Student: The site on this target holds a single tryptophan, set on a strand among loops and charged side chains. The protein is a MurNAc-LAA domain-containing protein from Lachnospiraceae, possibly just one domain of it, and the binder is a nanobody.

Target: MRVYISPSSQTENVGVGSYGTEAARMQQLSNIVVAALRNMGHTVYGGDNSLTLSQRIQASNNTGVDCHVALHSNAGGGTGPEVWYYSTSNNGKRLAQNILAEIEDVSGCPKSRGVKGSTDYAELKQTSAPAVIVEVAFHDNASDVNWIIGHMNEIGQAIANGINAF

Starting nanobody: EVQLQASGGGLVQPGGSLRLSCAASGITISTYYMSWYRQAPGKQREVVATIFSDGDIDYQDSVEGRFTISRDMAKNTVYLQMNSLKPEDTAVYFCNAYFRTDDSRNYWGQGTQVTVSS

Predicted structure:
């Protein structure tokens, strides 16, 4: 498949403990996902967070990828992974379900929050390919931060496995 | 301009109750994560309760069962009902509205003081 990987560029979102910024950790995760997808024989586009959100959406649409996957960590005091899809997209929902199922199998994964539909996110609404936003876990939750950092390779592989099953 | 107007703080005895309100203008609260945070003197700001855009609710363990977050869409207002208050709940409480994307929007209200003292 041709896959666009869109890691968060949010440098203002600082996690607890040793997490650093969302942008830094999601770039690290993106490098793992991109490498895993390429090892599976996929063509991967994007994968770095130097572009603005609008530029990443445009690049994805101009390339005509088979799917678009954004990588984020969450805030608001919750725990566990969730994956968002555009509410009317059946293929986006299937992609979200594939990815979340793989993340849930990573050792120590906090209780999953499920797949969630929305019409509010530009990255889901304005991309032409089936698209998801992966919220890996909560960077303002110390337990979640420890899990993300300690299992980043496994989480990246899990996300790639979910995409590969699409 | 986005404004989050928090009110309802005060001085209360242990075991008492307060209701905080956060009236929002310039945004529609249903699309945001709406949270209450608190900051005690010399401590880091911490999340107390969140109502997520899909209606899911999470509480900090120390307040679960005592505090209730709610929202009124018609009034564009978020509430925190605080029951069975304890001295350790003493803090400045902040309302927060957060939109989770790369073009994220993060808005804070002015704090309202809650003091629980015998």
């Amino acid at each position: 498949m041709r896959v666009y990987i869109s890691p968060s560029s949010q440098t203002e979102n600082v996690g607890v403990g040793s997490y650093g910024t969302e942008a830094a950790r999601m770039q690290q995760l993106s490098n793992i996902v991109v490498a895993a997808l390429r090892n599976m024989g996929h063509t991967v586009y994007g994968g770095d967070n130097s572009l603005t959100l609008s530029q990443r959406i445009q690049a994805s649409n101009n390339t005509g990828v088979d799917c678009h996957v954004a990588l984020h960590s969450n805030a608001g005091g919750g725990t566990g992974p969730e994956v968002w899809y555009y509410s009317t997209s059946n293929n986006g929902k299937r992609l979200a379900q594939n990815i979340l199922a793989e993340i849930e199998d990573v050792s120590g994964c906090p209780k999953s929050r499920g797949v969630k539909g929305s019409t509010d996110y530009a990255e889901l609404k304005q991309t032409s390919a089936p698209a998801v936003i992966v919220e890996v876990a909560f960077h303002d939750n110390a337990s979640d931060v420890n899990w993300i950092i300690g299992h980043m390779n496994e989480i990246g592989q899990a996300i790639a496995n979910g995409i590969n099953a699409f | 301009e986005v404004q989050l107007q928090a009110s309802g703080g005060g001085l209360v005895q242990p075991g008492g109750s307060l209701r905080l309100s956060c009236a929002a203008s310039g945004i529609t609260i249903s699309t945001y994560y709406m949270s209450w945070y608190r900051q005690a003197p010399g401590k880091q700001r911490e999340v107390v309760a969140t109502i997520f855009s899909d209606g899911d609710i999470d509480y900090q363990d120390s307040v679960e069962g005592r505090f209730t977050i709610s929202r009124d869409m018609a009034k564009n207002t978020v509430y925190l009902q605080m029951n069975s208050l304890k001295p350790e709940d003493t803090a400045v409480y902040f309302c927060n509205a957060y939109f989770r994307t790369d073009d994220s929007r993060n808005y804070w209200g002015q704090g309202t003081q809650v003091t629980v003292s015998s």

How should I read the results?

Tutor: Every structure and outcome here is computed, with no measurement behind it. Numbering runs sequentially along each chain, without an antibody scheme, so that tryptophan is the target's Trp84. Each mutant is compared with the reference, the best design so far.

Student: What does T50Q do in CDR2?

Tutor: It scores far below the reference. The binder's Thr50 hydrogen-bonds to the backbone of target Gly76, while the glutamine mutant cannot be placed reliably. A longer side chain may not fit against this glycine-rich loop.

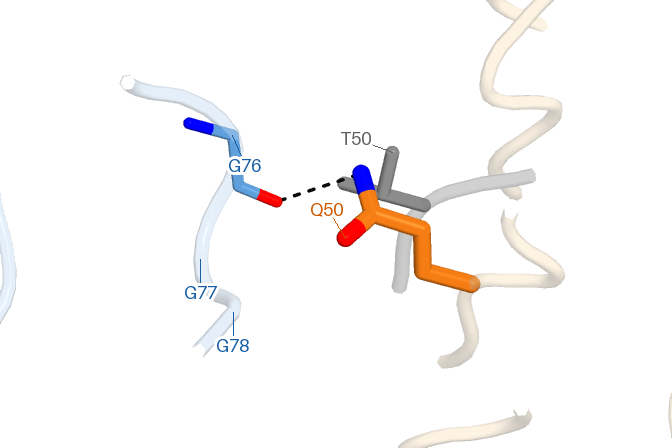
T50Q is shown by target Gly76, Gly77 and Gly78, with the old side chain gray, the new one orange and target residues blue. Throughout, dashed lines are the polar contacts of just the one model drawn; a bond that most other predictions lack is treated as absent in the text.

Student: And D102N, in CDR3?

Tutor: It is predicted to diminish binding. Asp102 rests on target Leu53, near the like charge of Glu123. Asparagine keeps that packing and hydrogen-bonds to target Ser6, Arg56, Glu123 and the Ser9 backbone. That sounds favorable, but the binder's Arg100 loses its bond to target Asn74, which may be part of the cost.

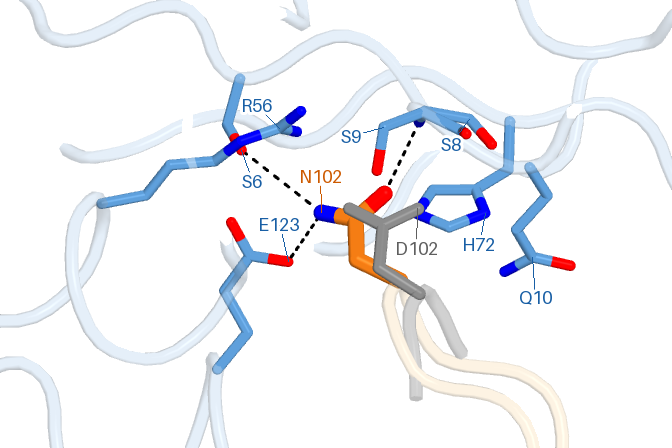
D102N is shown with target residues including Ser6, Ser9, Arg56 and Glu123.

Student: What about Y98N in the same loop?

Tutor: It scores about level with the reference. Tyr98 hydrogen-bonds to target Asn13, whereas asparagine finds no lasting partner. Arg100 again loses its bond to Asn74, so neither bond seems essential, and that loss alone hardly explains D102N.

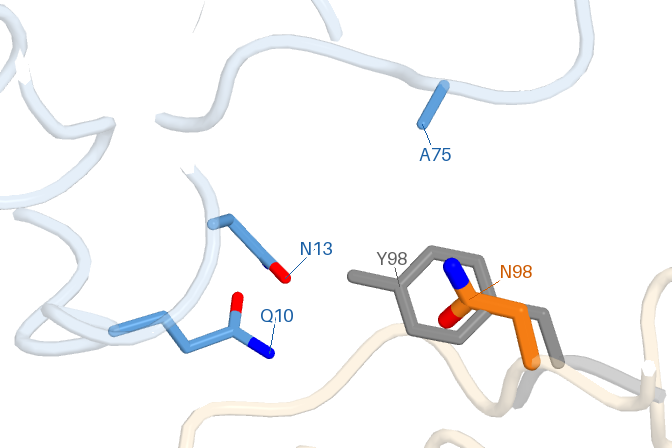
Y98N is shown with target Gln10, Asn13 and Ala75.

Student: How does S53N fare in CDR2?

Tutor: The modelled interface improves, and this becomes the reference. Serine only grazes target Trp84 and Tyr121; asparagine lies against the first and hydrogen-bonds to the second. Its extra reach probably lets it engage both aromatic residues. Meanwhile, the binder's Tyr33 gives up a hydrogen bond to target Glu82 and settles against Asn74.

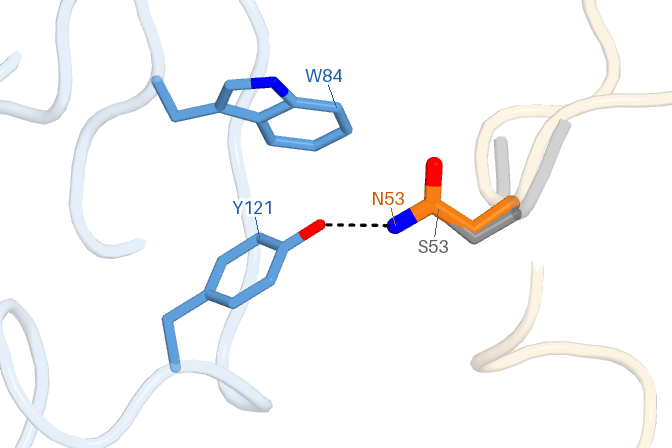
S53N is shown beside target Trp84 and Tyr121.

Student: What follows from N53D?

Tutor: It is expected to be a much weaker binder. Asn53 engages Trp84 and Tyr121, but aspartate yields no dependable model of the complex. The two have nearly the same shape, so the likely problem is putting a charge against aromatic rings, or losing the amide's hydrogen-bond donor. Asn53 stays.

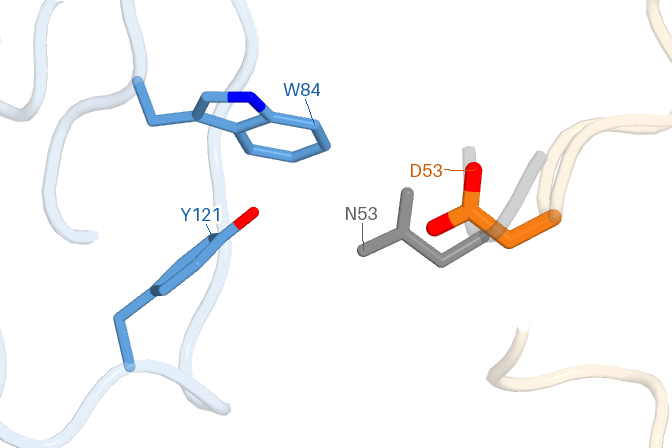
N53D is shown beside target Trp84 and Tyr121.

Student: In CDR1, what does Y33R do?

Tutor: The modelled interface deteriorates sharply. Tyr33 both leans on and hydrogen-bonds to target Asn74; with arginine, the binder's position is uncertain. A flexible, charged chain may be a poor substitute for a flat ring, even with the acidic Glu82 nearby.

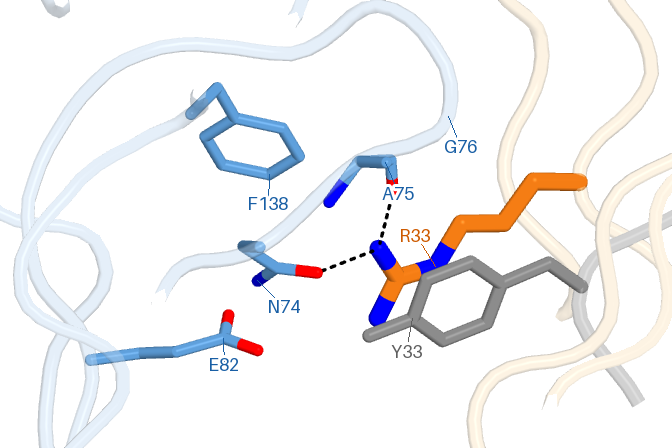
Y33R is shown with target residues including Asn74, Glu82 and Phe138.

Student: And T101G in CDR3?

Tutor: Predicted binding is essentially unchanged, so threonine stays. In this comparison Thr101 only brushes target His72, Tyr121 and Ile133, and glycine brushes Gln10 and His72. The neighboring Asp102 gains a hydrogen bond to target Ser9 and packing on His72. Threonine's side chain seems to contribute little.

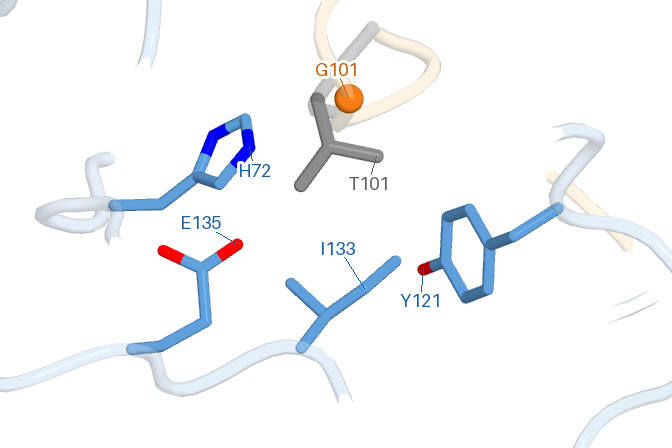
T101G is shown with target His72, Tyr121, Ile133 and Glu135.

Student: What happens with D103P?

Tutor: It scores well below the reference. Asp103, also in CDR3, makes only glancing contact with target Leu53 here, yet proline leaves the docking unresolved. Lost contacts explain little. Proline restricts the backbone and removes its amide hydrogen, so it may distort the loop.

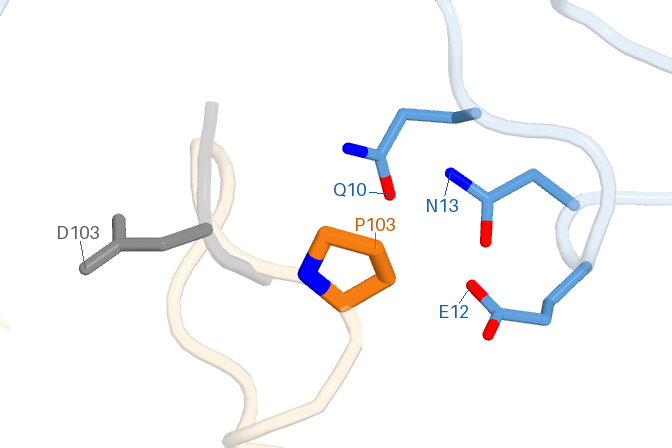
D103P, laid onto the earlier design's pose, is shown with target Gln10, Glu12 and Asn13.

Student: What about D103V?

Tutor: It is expected to be a weaker binder. Valine exchanges aspartate's faint contact with Leu53 for equally faint ones with target Gln10 and Glu12. The binder's Tyr33 and Tyr98 both gain packing on target Ala75, so the contacts don't account for the decline. A hydrophobic group may simply suit these polar surroundings less well.

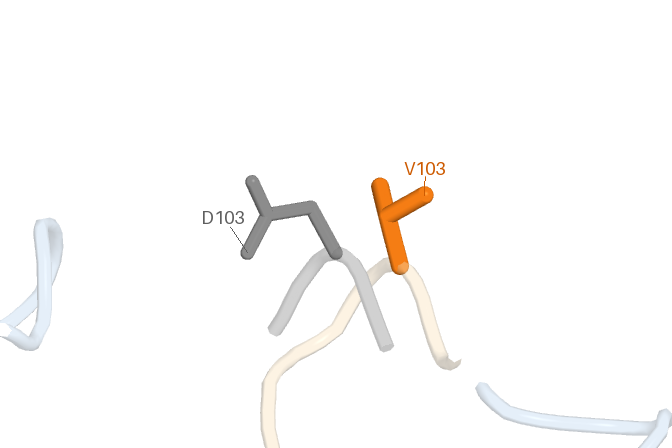
D103V is shown with no target residue close enough to draw.

Student: How does Y98W compare?

Tutor: It is predicted to boost binding and is carried forward alongside Asn53. Tyrosine's hydrogen bond to target Asn13 gives way to tryptophan packing over both Asn13 and Ala75, although the binder's Ser104 loses a bond to target Gln10. Since asparagine here made little difference, the gain probably comes from the broader ring covering more surface.

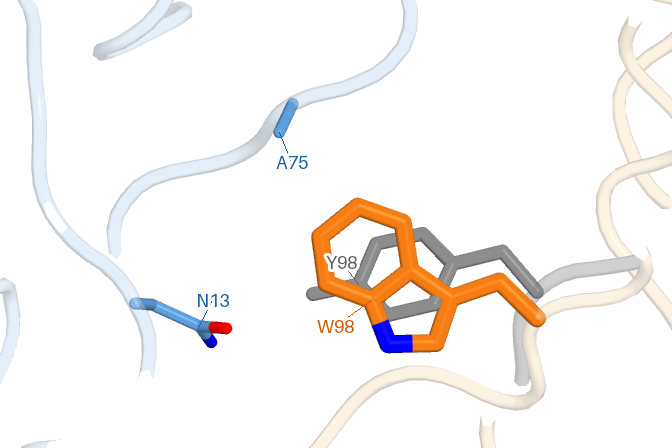
Y98W is shown beside target Asn13 and Ala75.

Student: With Trp98 present, what does Y33R do?

Tutor: It again scores far below the reference. Tyrosine still bonds to and rests on target Asn74, and the arginine mutant again has no trustworthy placement. The added packing at position 98 does not appear to compensate.

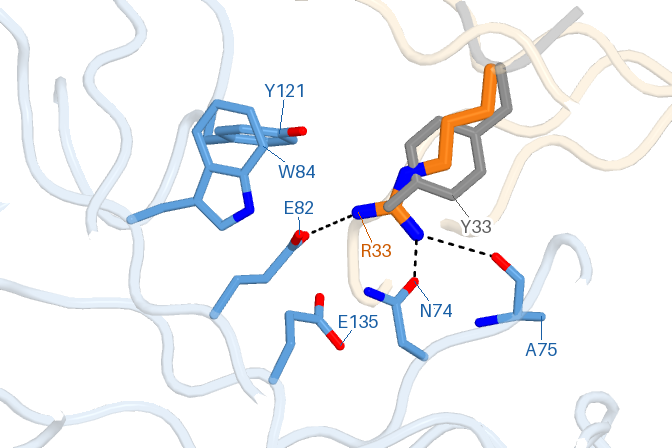
Y33R is shown with target residues including Asn74, Glu82, Trp84 and Glu135.

Student: And R100E in CDR3?

Tutor: It is predicted to diminish binding greatly. Arg100 forms a salt bridge with target Glu22 and a hydrogen bond to the Ser73 backbone. Glutamate bonds to Gln10 through its own backbone, but brings a negative charge close to target Glu22 and Glu135. Attraction presumably turns into repulsion, and new packing of the binder's Thr101 on His72 does not offset it.

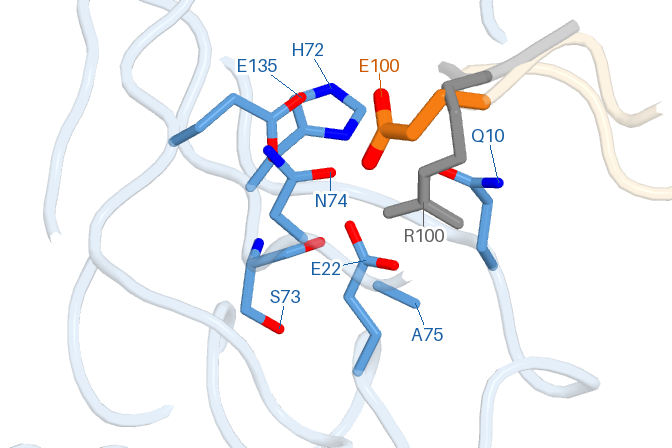
R100E is shown with target residues including Glu22, Ser73 and Glu135.

Student: What does Y33M give?

Tutor: The modelled interface deteriorates severely. In place of tyrosine's packing and hydrogen bond on Asn74, there is no reliable arrangement of the two proteins. Methionine is neutral, so arginine's charge is unlikely to be the whole story. Both replacements lack the ring and its hydroxyl, and these mutants cannot say which matters more.

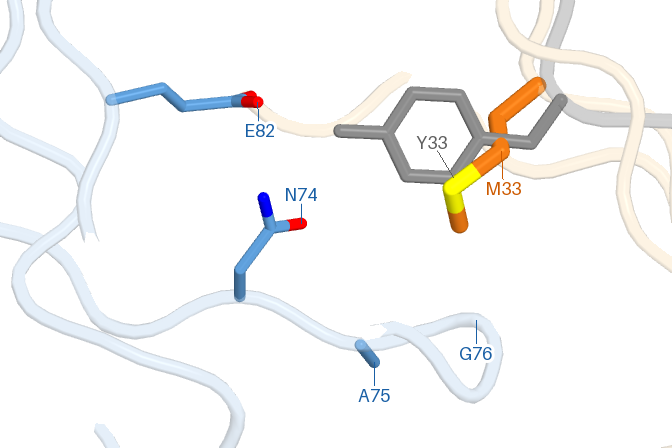
Y33M is shown with target Asn74, Ala75, Gly76 and Glu82.

Student: How about T101Y?

Tutor: It is expected to be a stronger binder, and it becomes the reference. Here Thr101 rests on target Tyr121 and bonds to Gln10 through its backbone. Tyrosine packs against His72, Tyr121, Ile133 and Glu135, and hydrogen-bonds to Glu135. It seems to fill space that threonine and glycine both leave open. The binder's Asp56 also gains a salt bridge to target Arg113.

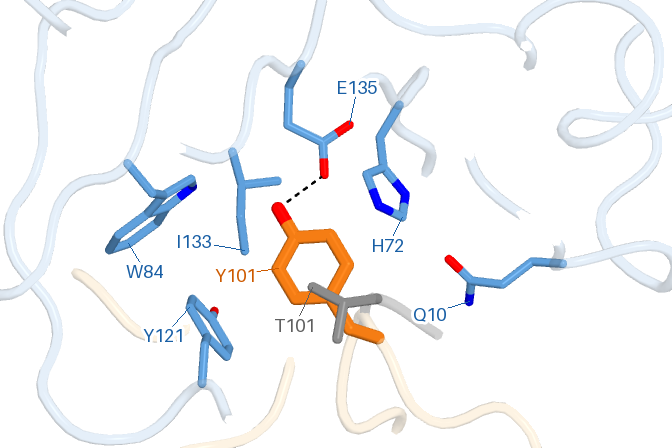
T101Y is shown with target residues including His72, Tyr121, Ile133 and Glu135.

Student: What does D103Y do?

Tutor: It scores below the reference. Asp103 now lies against target Gln10 and hydrogen-bonds to it, though close to the like charge of Glu12. Tyrosine removes that charge and packs on Glu12, but the Gln10 contacts disappear, as does the bridge from Asp56 to Arg113. Together with proline and valine, this suggests a preference for a small polar residue.

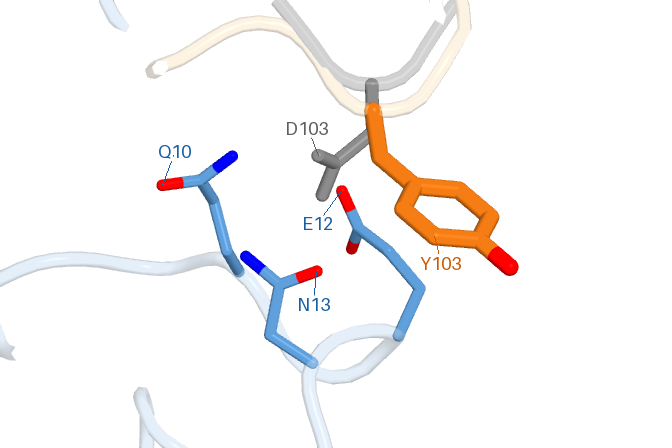
D103Y is shown with target Gln10, Glu12 and Asn13.

Student: Back in CDR2, what about T50N?

Tutor: It is expected to be a far weaker binder. Asparagine keeps threonine's hydrogen bond to the Gly76 backbone and adds packing there, while the binder's Phe52 gains contact with target Arg113. Nothing in those contacts explains the drop. As glutamine also fares badly, threonine's compact, branched shape may be what counts.

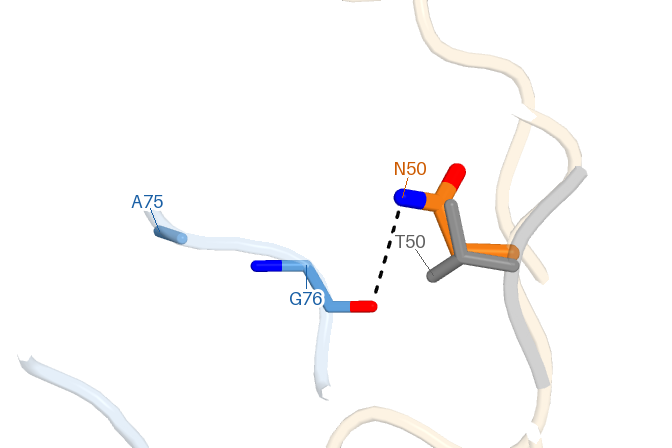
T50N is shown beside target Ala75 and Gly76.

Student: How does D102N fare in this reference?

Tutor: Once more, the modelled interface deteriorates. This time aspartate and asparagine alike just skim target Gln10, so the contacts offer no reason. Aspartate is preferred in both backgrounds, perhaps through an effect on the loop itself.

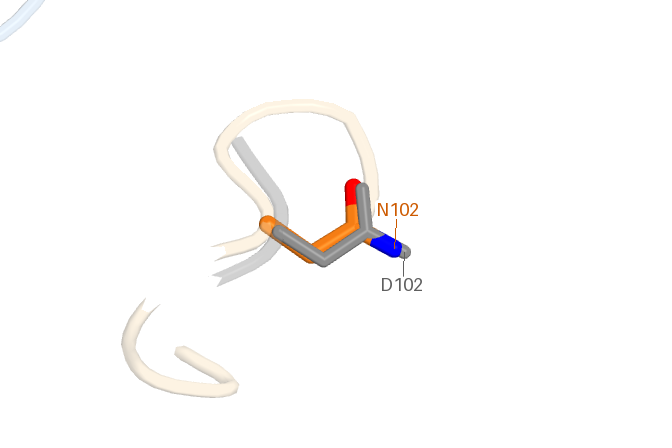
D102N is shown with no target residue near enough to draw.

Student: And R100G?

Tutor: It scores far below the reference. Arg100 now bridges target Glu22 and Glu135 and hydrogen-bonds to Gln10, Asn74 and the Ser73 backbone; glycine holds none of these steadily. The binder's Tyr33 and Trp98 lose packing on Asn74 and Asn13, and Tyr101 trades its Glu135 bond for contacts with Glu123, while Asp102 bonds to Gln10. Glycine adds no repulsion, so arginine itself appears to anchor the loop.

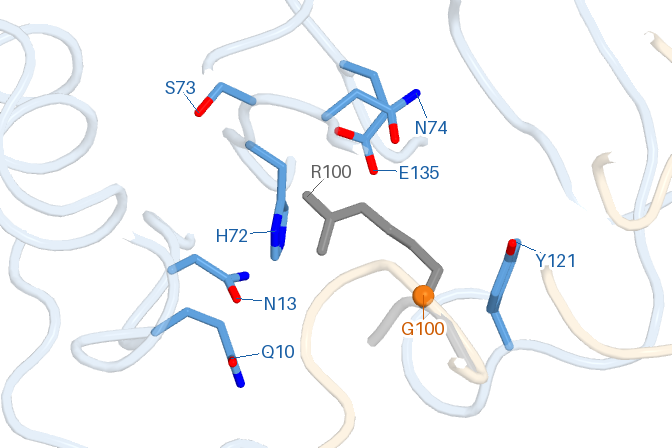
R100G is shown with target residues including Gln10, Ser73, Asn74 and Glu135.

Student: Which design comes out best overall?

Tutor: The one carrying S53N/Y98W/T101Y. It scores far above the start, and its interface is predicted with confidence.

Final nanobody: EVQLQASGGGLVQPGGSLRLSCAASGITISTYYMSWYRQAPGKQREVVATIFNDGDIDYQDSVEGRFTISRDMAKNTVYLQMNSLKPEDTAVYFCNAWFRYDDSRNYWGQGTQVTVSS

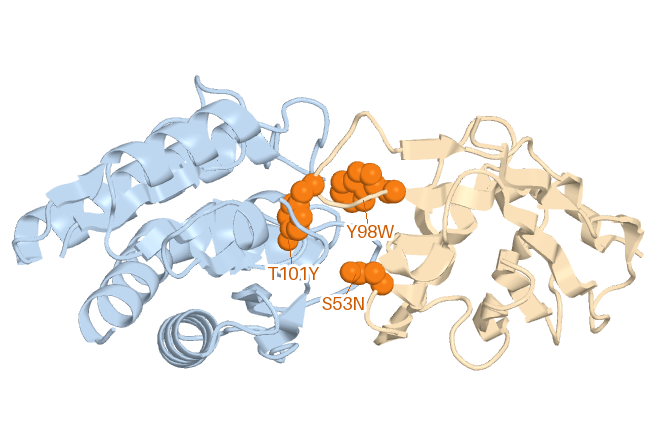
The final complex is shown with the target pale blue, the binder pale orange and the side chains that differ from the start as orange spheres.

Student: So what does this target want from a binder?

Tutor: The predictions favor an arginine at binder position 100, reaching the target's acidic Glu22 and Glu135, with large aromatics nearby. Tryptophan at 98 covers Asn13 and Ala75, and tyrosine at 101 fits among His72, Tyr121 and Ile133 while bonding to Glu135. They also favor tyrosine at 33 against Asn74, threonine at 50 against the Gly76 backbone, and a neutral asparagine at 53 beside Trp84 and Tyr121.

In the final model, the binder's Asp54, Asp56 and Asp58 pair with the target's basic Lys116 and Arg113 patch, and Val47, Phe52 and Phe99 add packing, though no mutant tests those positions.

The predictions disfavor reversing or removing the charge at 100, aspartate at 53, arginine or methionine at 33, and amide side chains at 50. They favor keeping aspartate at 102 and 103, even where a replacement relieves a like-charge pairing or seems to add contacts.